# Mutating a nanobody against a four-helix bundle copper-binding protein

The target, a four-helix bundle copper-binding protein from Facklamia lactis: MTKEALMEKVLKCKQACDHCFEMCLQEEDANAMVDCIRTDRECSEVCGMVLQLGNRDSVVFNEIVIACVKICKVCAEECEKHAEHHEHCKECAEACRECEAACETFLK

The starting nanobody: QVQLQESGGGLVQPGGSLRLSCAASGSISSDYTAGWYRQAPGKQREPVAISRTGVPPLYAEPVKGRFTISRDNAQNKVYLQMNSLKPEDTAVYYCWLDQSDELFGSWGQGTQVTVSS

Modelled complex:
Amino acid sequence: MTKEALMEKVLKCKQACDHCFEMCLQEEDANAMVDCIRTDRECSEVCGMVLQLGNRDSVVFNEIVIACVKICKVCAEECEKHAEHHEHCKECAEACRECEAACETFLK
Amino acid sequence: QVQLQESGGGLVQPGGSLRLSCAASGSISSDYTAGWYRQAPGKQREPVAISRTGVPPLYAEPVKGRFTISRDNAQNKVYLQMNSLKPEDTAVYYCWLDQSDELFGSWGQGTQVTVSS
């Protein structure tokens, strides 16, 4: 997998997490979405760091991609709990699973 | 470490059905996430169906209602029943299995599914 192909998936994942974060805050049952909101934010932050460091020949790029695997996995797991009834959670879970797989493939 | 072996791929006409099977071997916990991903020519690998204990299965929108993921935990097998197949379902299908105590998931080698008249 090329770095460019990875960065496409990471960008898509960041956008899905940012969208899901905002939509979860607007839910009538936002208290039920707290763990999803928290993981969306953290996943977006780590994805953002991958995007920034991917453009710079960073000496820690692989380490941040490793962190991205972990947070994408956690975020996907949380969003999957809500995906049946919340379209933004379904879309986020799919994007996080795609990004998780892309990060794993890049590191191999 | 877990090894995965897919089977059941092949050539089928539009509207037909296939059942993919994935045999998992090695050290497998009772609490794992399983899934099927696919990769069409010129595209990146994408999730098709994800199954985790205690959570309703997640299906990609293009396959919802046509594909069904199932598991046989006693035999460590994962299945994908694919009905009403369309040419856009043509791809290599990969079995995937993830355990909570490992960072990286395990992947099979893939099985080709071709839907063509």

The site is a mostly helical, highly charged surface. The binder's CDR2 lies along target residues E77 to K90, while CDR3 reaches V69, K70, K73 and the stretch from R97 to L107. Residues are numbered sequentially along each chain, not by an antibody scheme. All structures and binding effects here are computed, not measured. The starting nanobody serves as the first lead.

## Design 1: W96->E

The predicted effect of W96->E on binding is strongly negative. In CDR3, W96 rests against target R97, and the mutant has no reliable pose. Glutamate could pair with arginine, but probably cannot replace the broad surface of the ring.

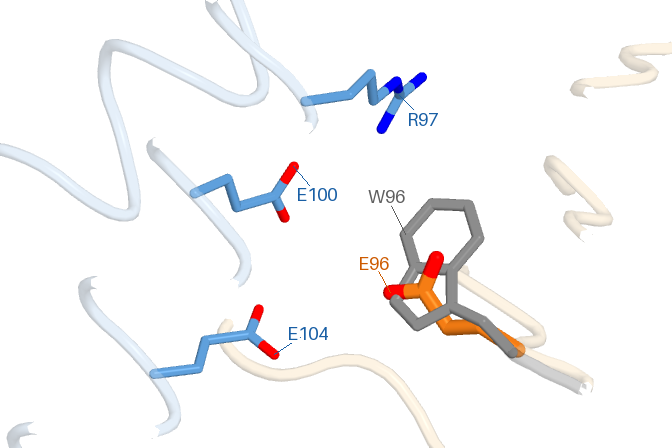
W96->E near target R97, E100 and E104, with the old side chain gray, the new one orange and target residues blue. Throughout, dashed lines are the polar contacts of just the one model drawn; the text counts only contacts that most of the models share.

## Design 2: Y59->P, L103->H, F104->W

Applied to the current lead, Y59->P, L103->H and F104->W are predicted to disfavor binding heavily. No dependable pose emerges. In CDR2, Y59 hydrogen-bonds through its backbone to target K90, and proline may distort that backbone. In CDR3, L103 and F104 share target V69, part of a greasy patch that may resist added polarity or bulk.

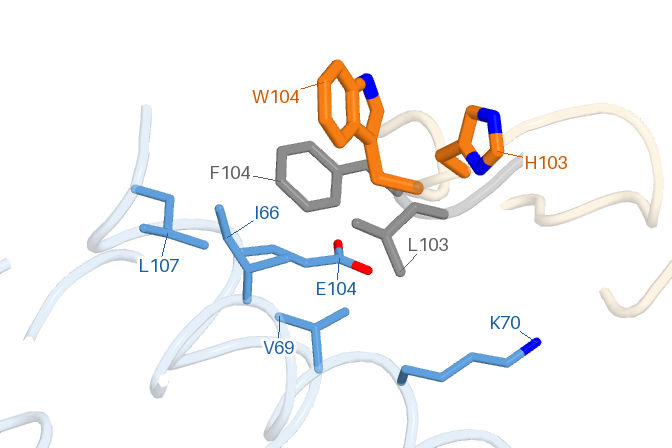
L103->H and F104->W, laid onto the earlier pose, near target V69, K70 and L107.

## Design 3: V55->A, G105->Q

Grafting V55->A and G105->Q onto the current lead greatly loosens its predicted grip. V55 in CDR2 touches target E80 and K81, and the backbone of G105 in CDR3 bonds to target E104. Lost packing at 55 or crowding at 105 could explain why the mutant cannot be placed with confidence.

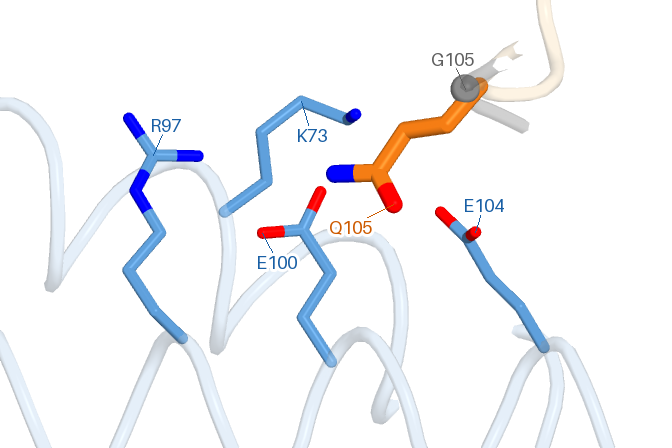
G105->Q, laid onto the earlier pose, near target K73, E100 and E104.

## Design 4: V55->W

For V55->W, the prediction is a regression from the current lead. Tryptophan keeps valine's contact with target K81 but gives up E80, while binder L58 picks up target A83. The large ring seems to fit this spot less well than compact valine.

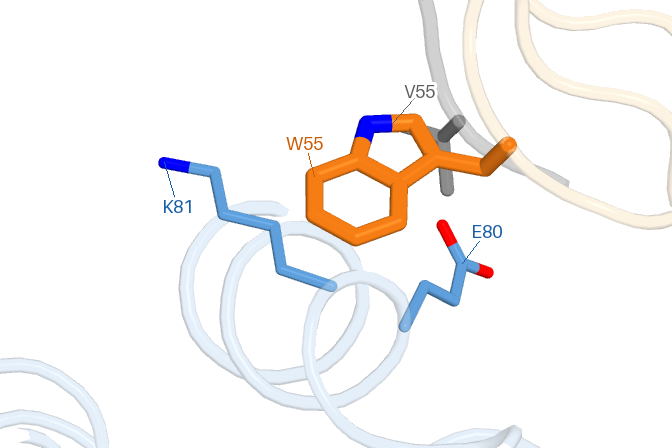
V55->W beside target E80 and K81.

## Design 5: L58->F, D98->R

With L58->F and D98->R in place, the binder is predicted to fall far short of the current lead. L58 in CDR2 leans on target K90, and D98 in CDR3 forms a salt bridge with target K73. The mutant's pose is unresolved. Arginine might suit the nearby target E77 and E100, but it is long and would repel K73.

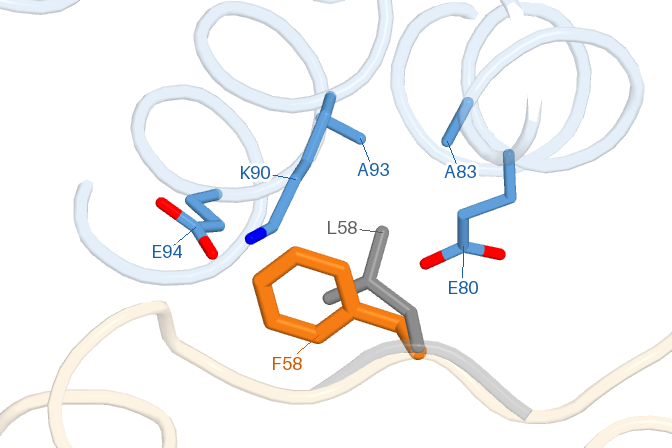
L58->F, laid onto the earlier pose, near target E80, A83 and K90.

## Design 6: R52->I, Y59->G, D98->F

Together, R52->I, Y59->G and D98->F have a strongly negative effect on predicted binding. Isoleucine cannot make the hydrogen bond from R52, in CDR2, to the backbone of target E77. Phenylalanine cannot pair with target K73, and glycine may loosen the backbone that holds target K90. Any of these could account for the lack of a trustworthy pose.

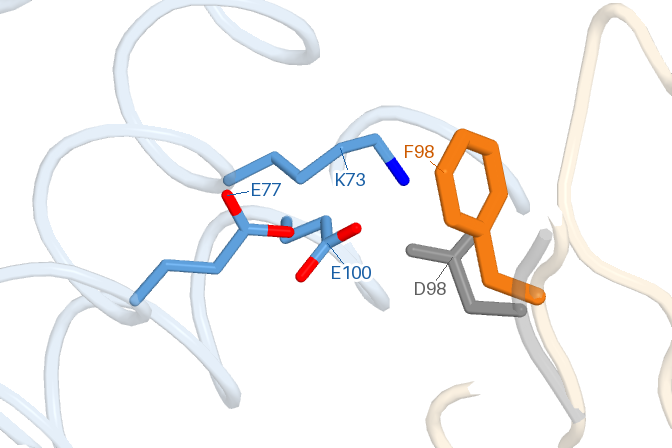
D98->F, laid onto the earlier pose, near target K73, E77 and E100.

## Design 7: L103->F

Applied to the current lead, L103->F disfavors binding in the model. Phenylalanine retains leucine's packing on target V69 and K70 and its backbone bond to K73, and also reaches I66. The contacts do not explain the decline, a reminder that touching more of the target need not help.

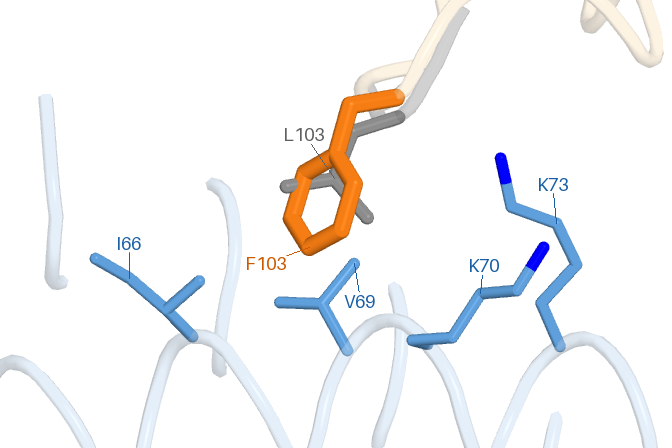
L103->F near target I66, V69, K70 and K73.

## Design 8: V55->G, L58->F, D98->Q

Grafting V55->G, L58->F and D98->Q onto the current lead sharply weakens its predicted hold. No convincing pose remains. Glycine removes the side chain lying on target E80 and K81, phenylalanine adds bulk by target K90, and glutamine trades the salt bridge with target K73 for a longer, neutral group. Their effects cannot be separated.

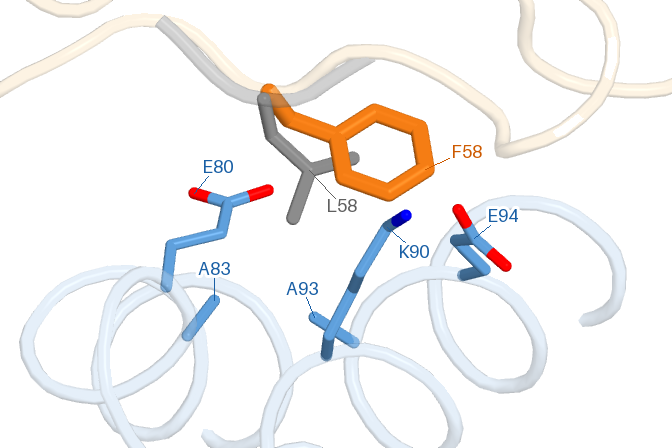
L58->F, laid onto the earlier pose, near target A83, K90 and E94.

## Design 9: R52->Y, D98->I

For R52->Y with D98->I, the computed result is a large step back from the current lead. Both mutations remove charged partners, of target E77 and K73 respectively, and the docking becomes uncertain. Isoleucine, unable to hydrogen-bond through its side chain, seems ill-suited to such polar surroundings.

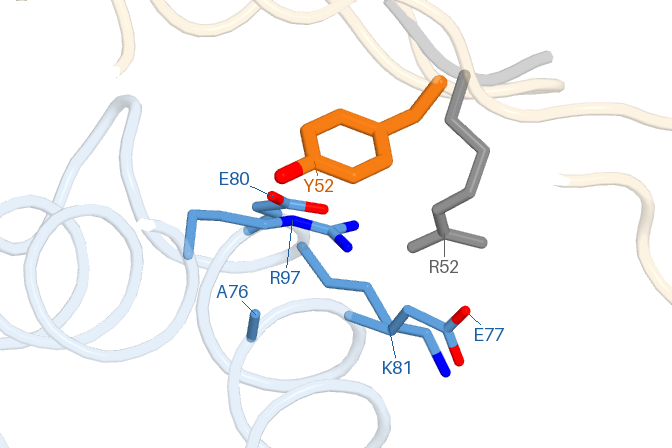
R52->Y, laid onto the earlier pose, near target E77, E80 and K81.

## Design 10: Y59->F, G105->S

With Y59->F and G105->S in place, the binder is predicted to outbind the current lead. F59 preserves the backbone bond to target K90. S105 keeps glycine's backbone bond to target E104 and adds one from its hydroxyl, a natural partner for a carboxylate. Target R97 also leaves binder P47 and engages binder Y37, I50 and D98. Both mutations are carried forward.

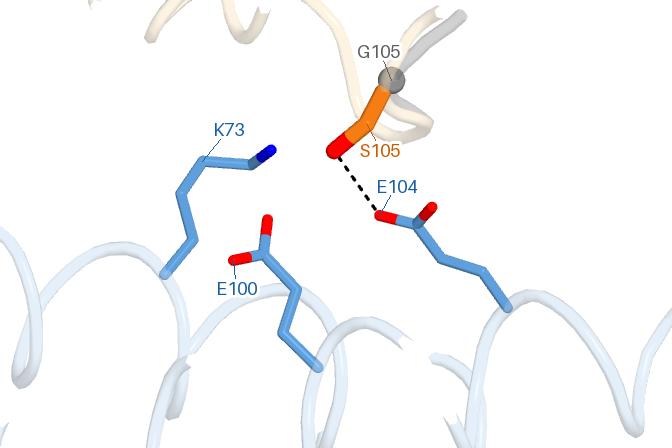
G105->S near target K73, E100 and E104.

## Design 11: V55->E, S105->N

The modelled effect of V55->E and S105->N on binding is strongly negative. E55 only grazes target K81, where valine packed. N105 keeps the backbone bond to target E104, but its side chain bonds to target K73 and E100 instead. Binder Y37 and I50 also let go of target R97, so the new bonds may come at the expense of a better arrangement.

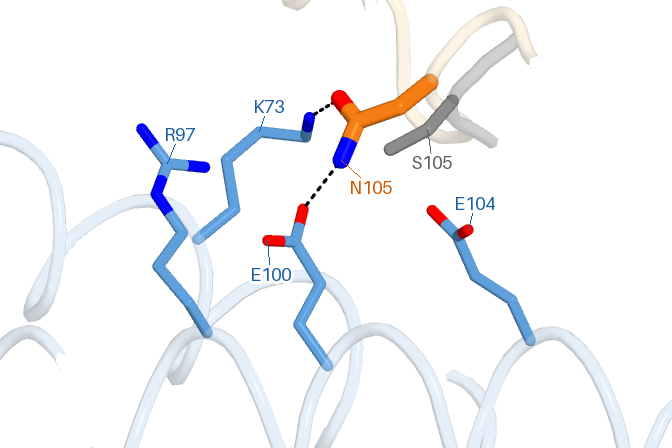
S105->N near target K73, R97, E100 and E104.

## Design 12: D98->E

Applied to the current lead, D98->E is expected to disfavor binding severely. D98 forms salt bridges with target K73 and R97 while lying close to the acidic E77, E100 and E104. Glutamate has the same charge yet yields no reliable pose, suggesting that even one extra methylene is too much here.

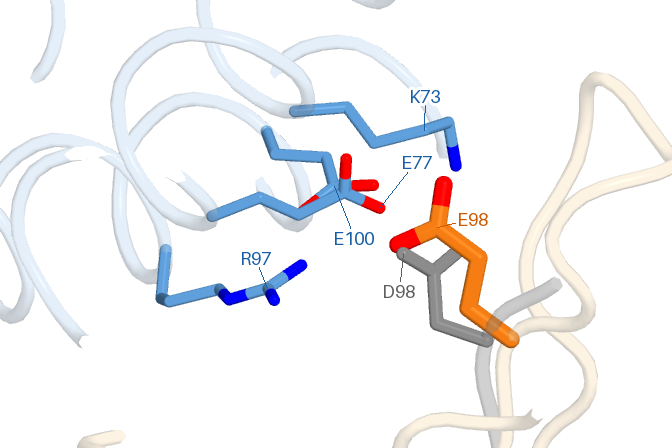
D98->E, laid onto the earlier pose, near target K73, E77, R97 and E100.

## Design 13: P57->T, D98->N, S100->T

Grafting P57->T, D98->N and S100->T onto the current lead improves its predicted grip. N98 replaces the salt bridges with hydrogen bonds to target K73 and E100, plausibly relieving repulsion while keeping aspartate's size. In CDR3, T100 loses serine's backbone bond to target K70, but keeps the bond to E77 and now packs against it. Position 57 in CDR2 makes no lasting contact before or after. The three share the credit and enter the lead together.

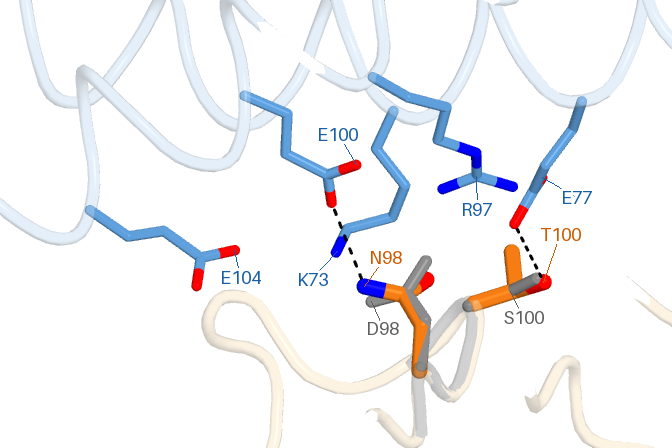
D98->N and S100->T near target K73, E77, R97 and E100.

## Design 14: W96->F, N98->H

For W96->F with N98->H, the prediction is a steep regression from the current lead. Phenylalanine offers target R97 a smaller ring, and histidine may be too bulky to reproduce asparagine's bonds to target K73 and E100. Without a credible pose, either remains a possible cause.

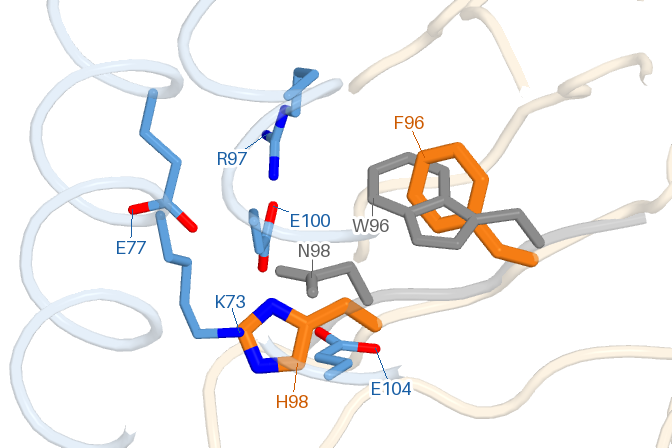
W96->F and N98->H, laid onto the earlier pose, near target K73, R97 and E100.

## Design 15: R52->N, N98->Y

With R52->N and N98->Y in place, the binder is expected to underperform the current lead by a wide margin. The salt bridge that R52 now makes with target E77 cannot form, and tyrosine may crowd target K73 and E100. The model finds no secure placement.

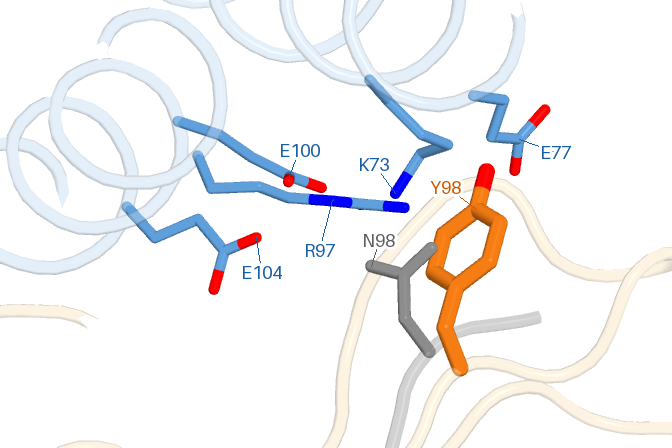
N98->Y, laid onto the earlier pose, near target K73, E77 and E100.

## Design 16: P56->M

The predicted effect of P56->M on binding is positive. In CDR2, proline touches only target E84, whereas methionine spans E80 and E84. Binder T57 gains a backbone bond to E84, and L58 shifts from target E94 to E80 and A83, although binder I50 and V55 lose some packing. Replacing rigid proline with a long, flexible residue may let the loop settle. M56 joins the lead.

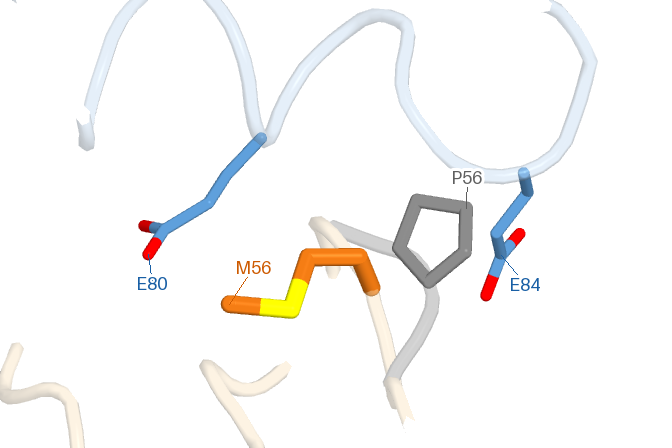
P56->M beside target E80 and E84.

## Design 17: S105->G

Applied to the current lead, S105->G strongly disfavors predicted binding. The backbone bond to target E104 survives, but the hydroxyl's bond is gone. Binder Y37 and N98 also lose their bonds to target R97, and T100 its bond to target E77. This reversion isolates serine's contribution and suggests that it steadies the surrounding network.

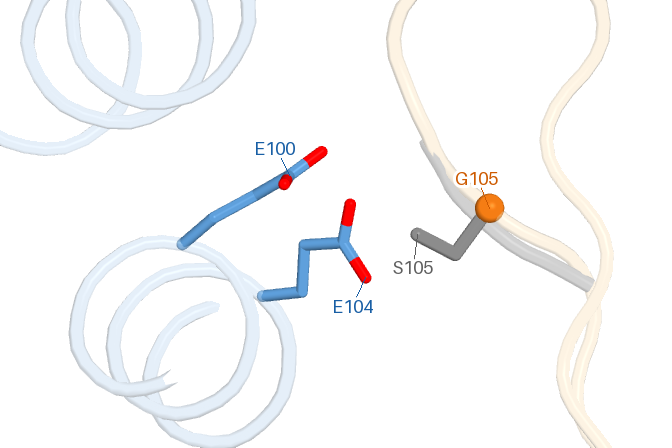
S105->G near target E100 and E104.

## What the target wants from a binder

Design 16 is the best overall, with a confidently modelled interface and much better predicted binding than the start. It carries P56->M, P57->T, Y59->F, D98->N, S100->T and G105->S.

Its sequence: QVQLQESGGGLVQPGGSLRLSCAASGSISSDYTAGWYRQAPGKQREPVAISRTGVMTLFAEPVKGRFTISRDNAQNKVYLQMNSLKPEDTAVYYCWLNQTDELFSSWGQGTQVTVSS

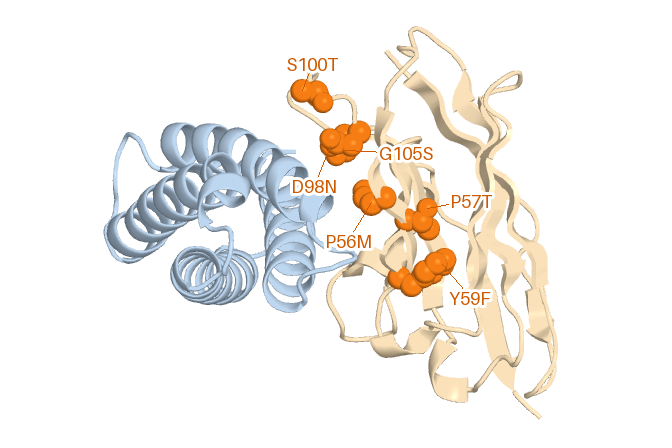
The final complex, with the target pale blue, the binder pale orange and side chains that differ from the start as orange spheres.

In CDR3, the predictions favor tryptophan at 96 against target R97, and serine at 105 bonding to target E104. Position 98 appears to need a short polar side chain, with asparagine linking target K73, R97 and E100 in the best design. T100 meets target E77, while L103 and F104 cover the patch around target V69 and L107.

In CDR2, they favor compact valine at 55 on target K81 and flexible methionine at 56 across target E80 and E84. L58 packs alongside, and the backbones of T57 and F59 hold target E84 and K90. From the framework, Y37 and W107 bond to target R97 and E104, and E61 pairs with target K90.

The predictions argue against glutamate at 96 or 98, tryptophan at 55, phenylalanine at 103 and glycine at 105. Other replacements at 98 apart from asparagine, and all those at 52 and 58, fare poorly too, though only in combinations that leave the cause open. Overall, the model favors side chains of matched length and well-placed hydrogen bonds over simply adding bulk or charge.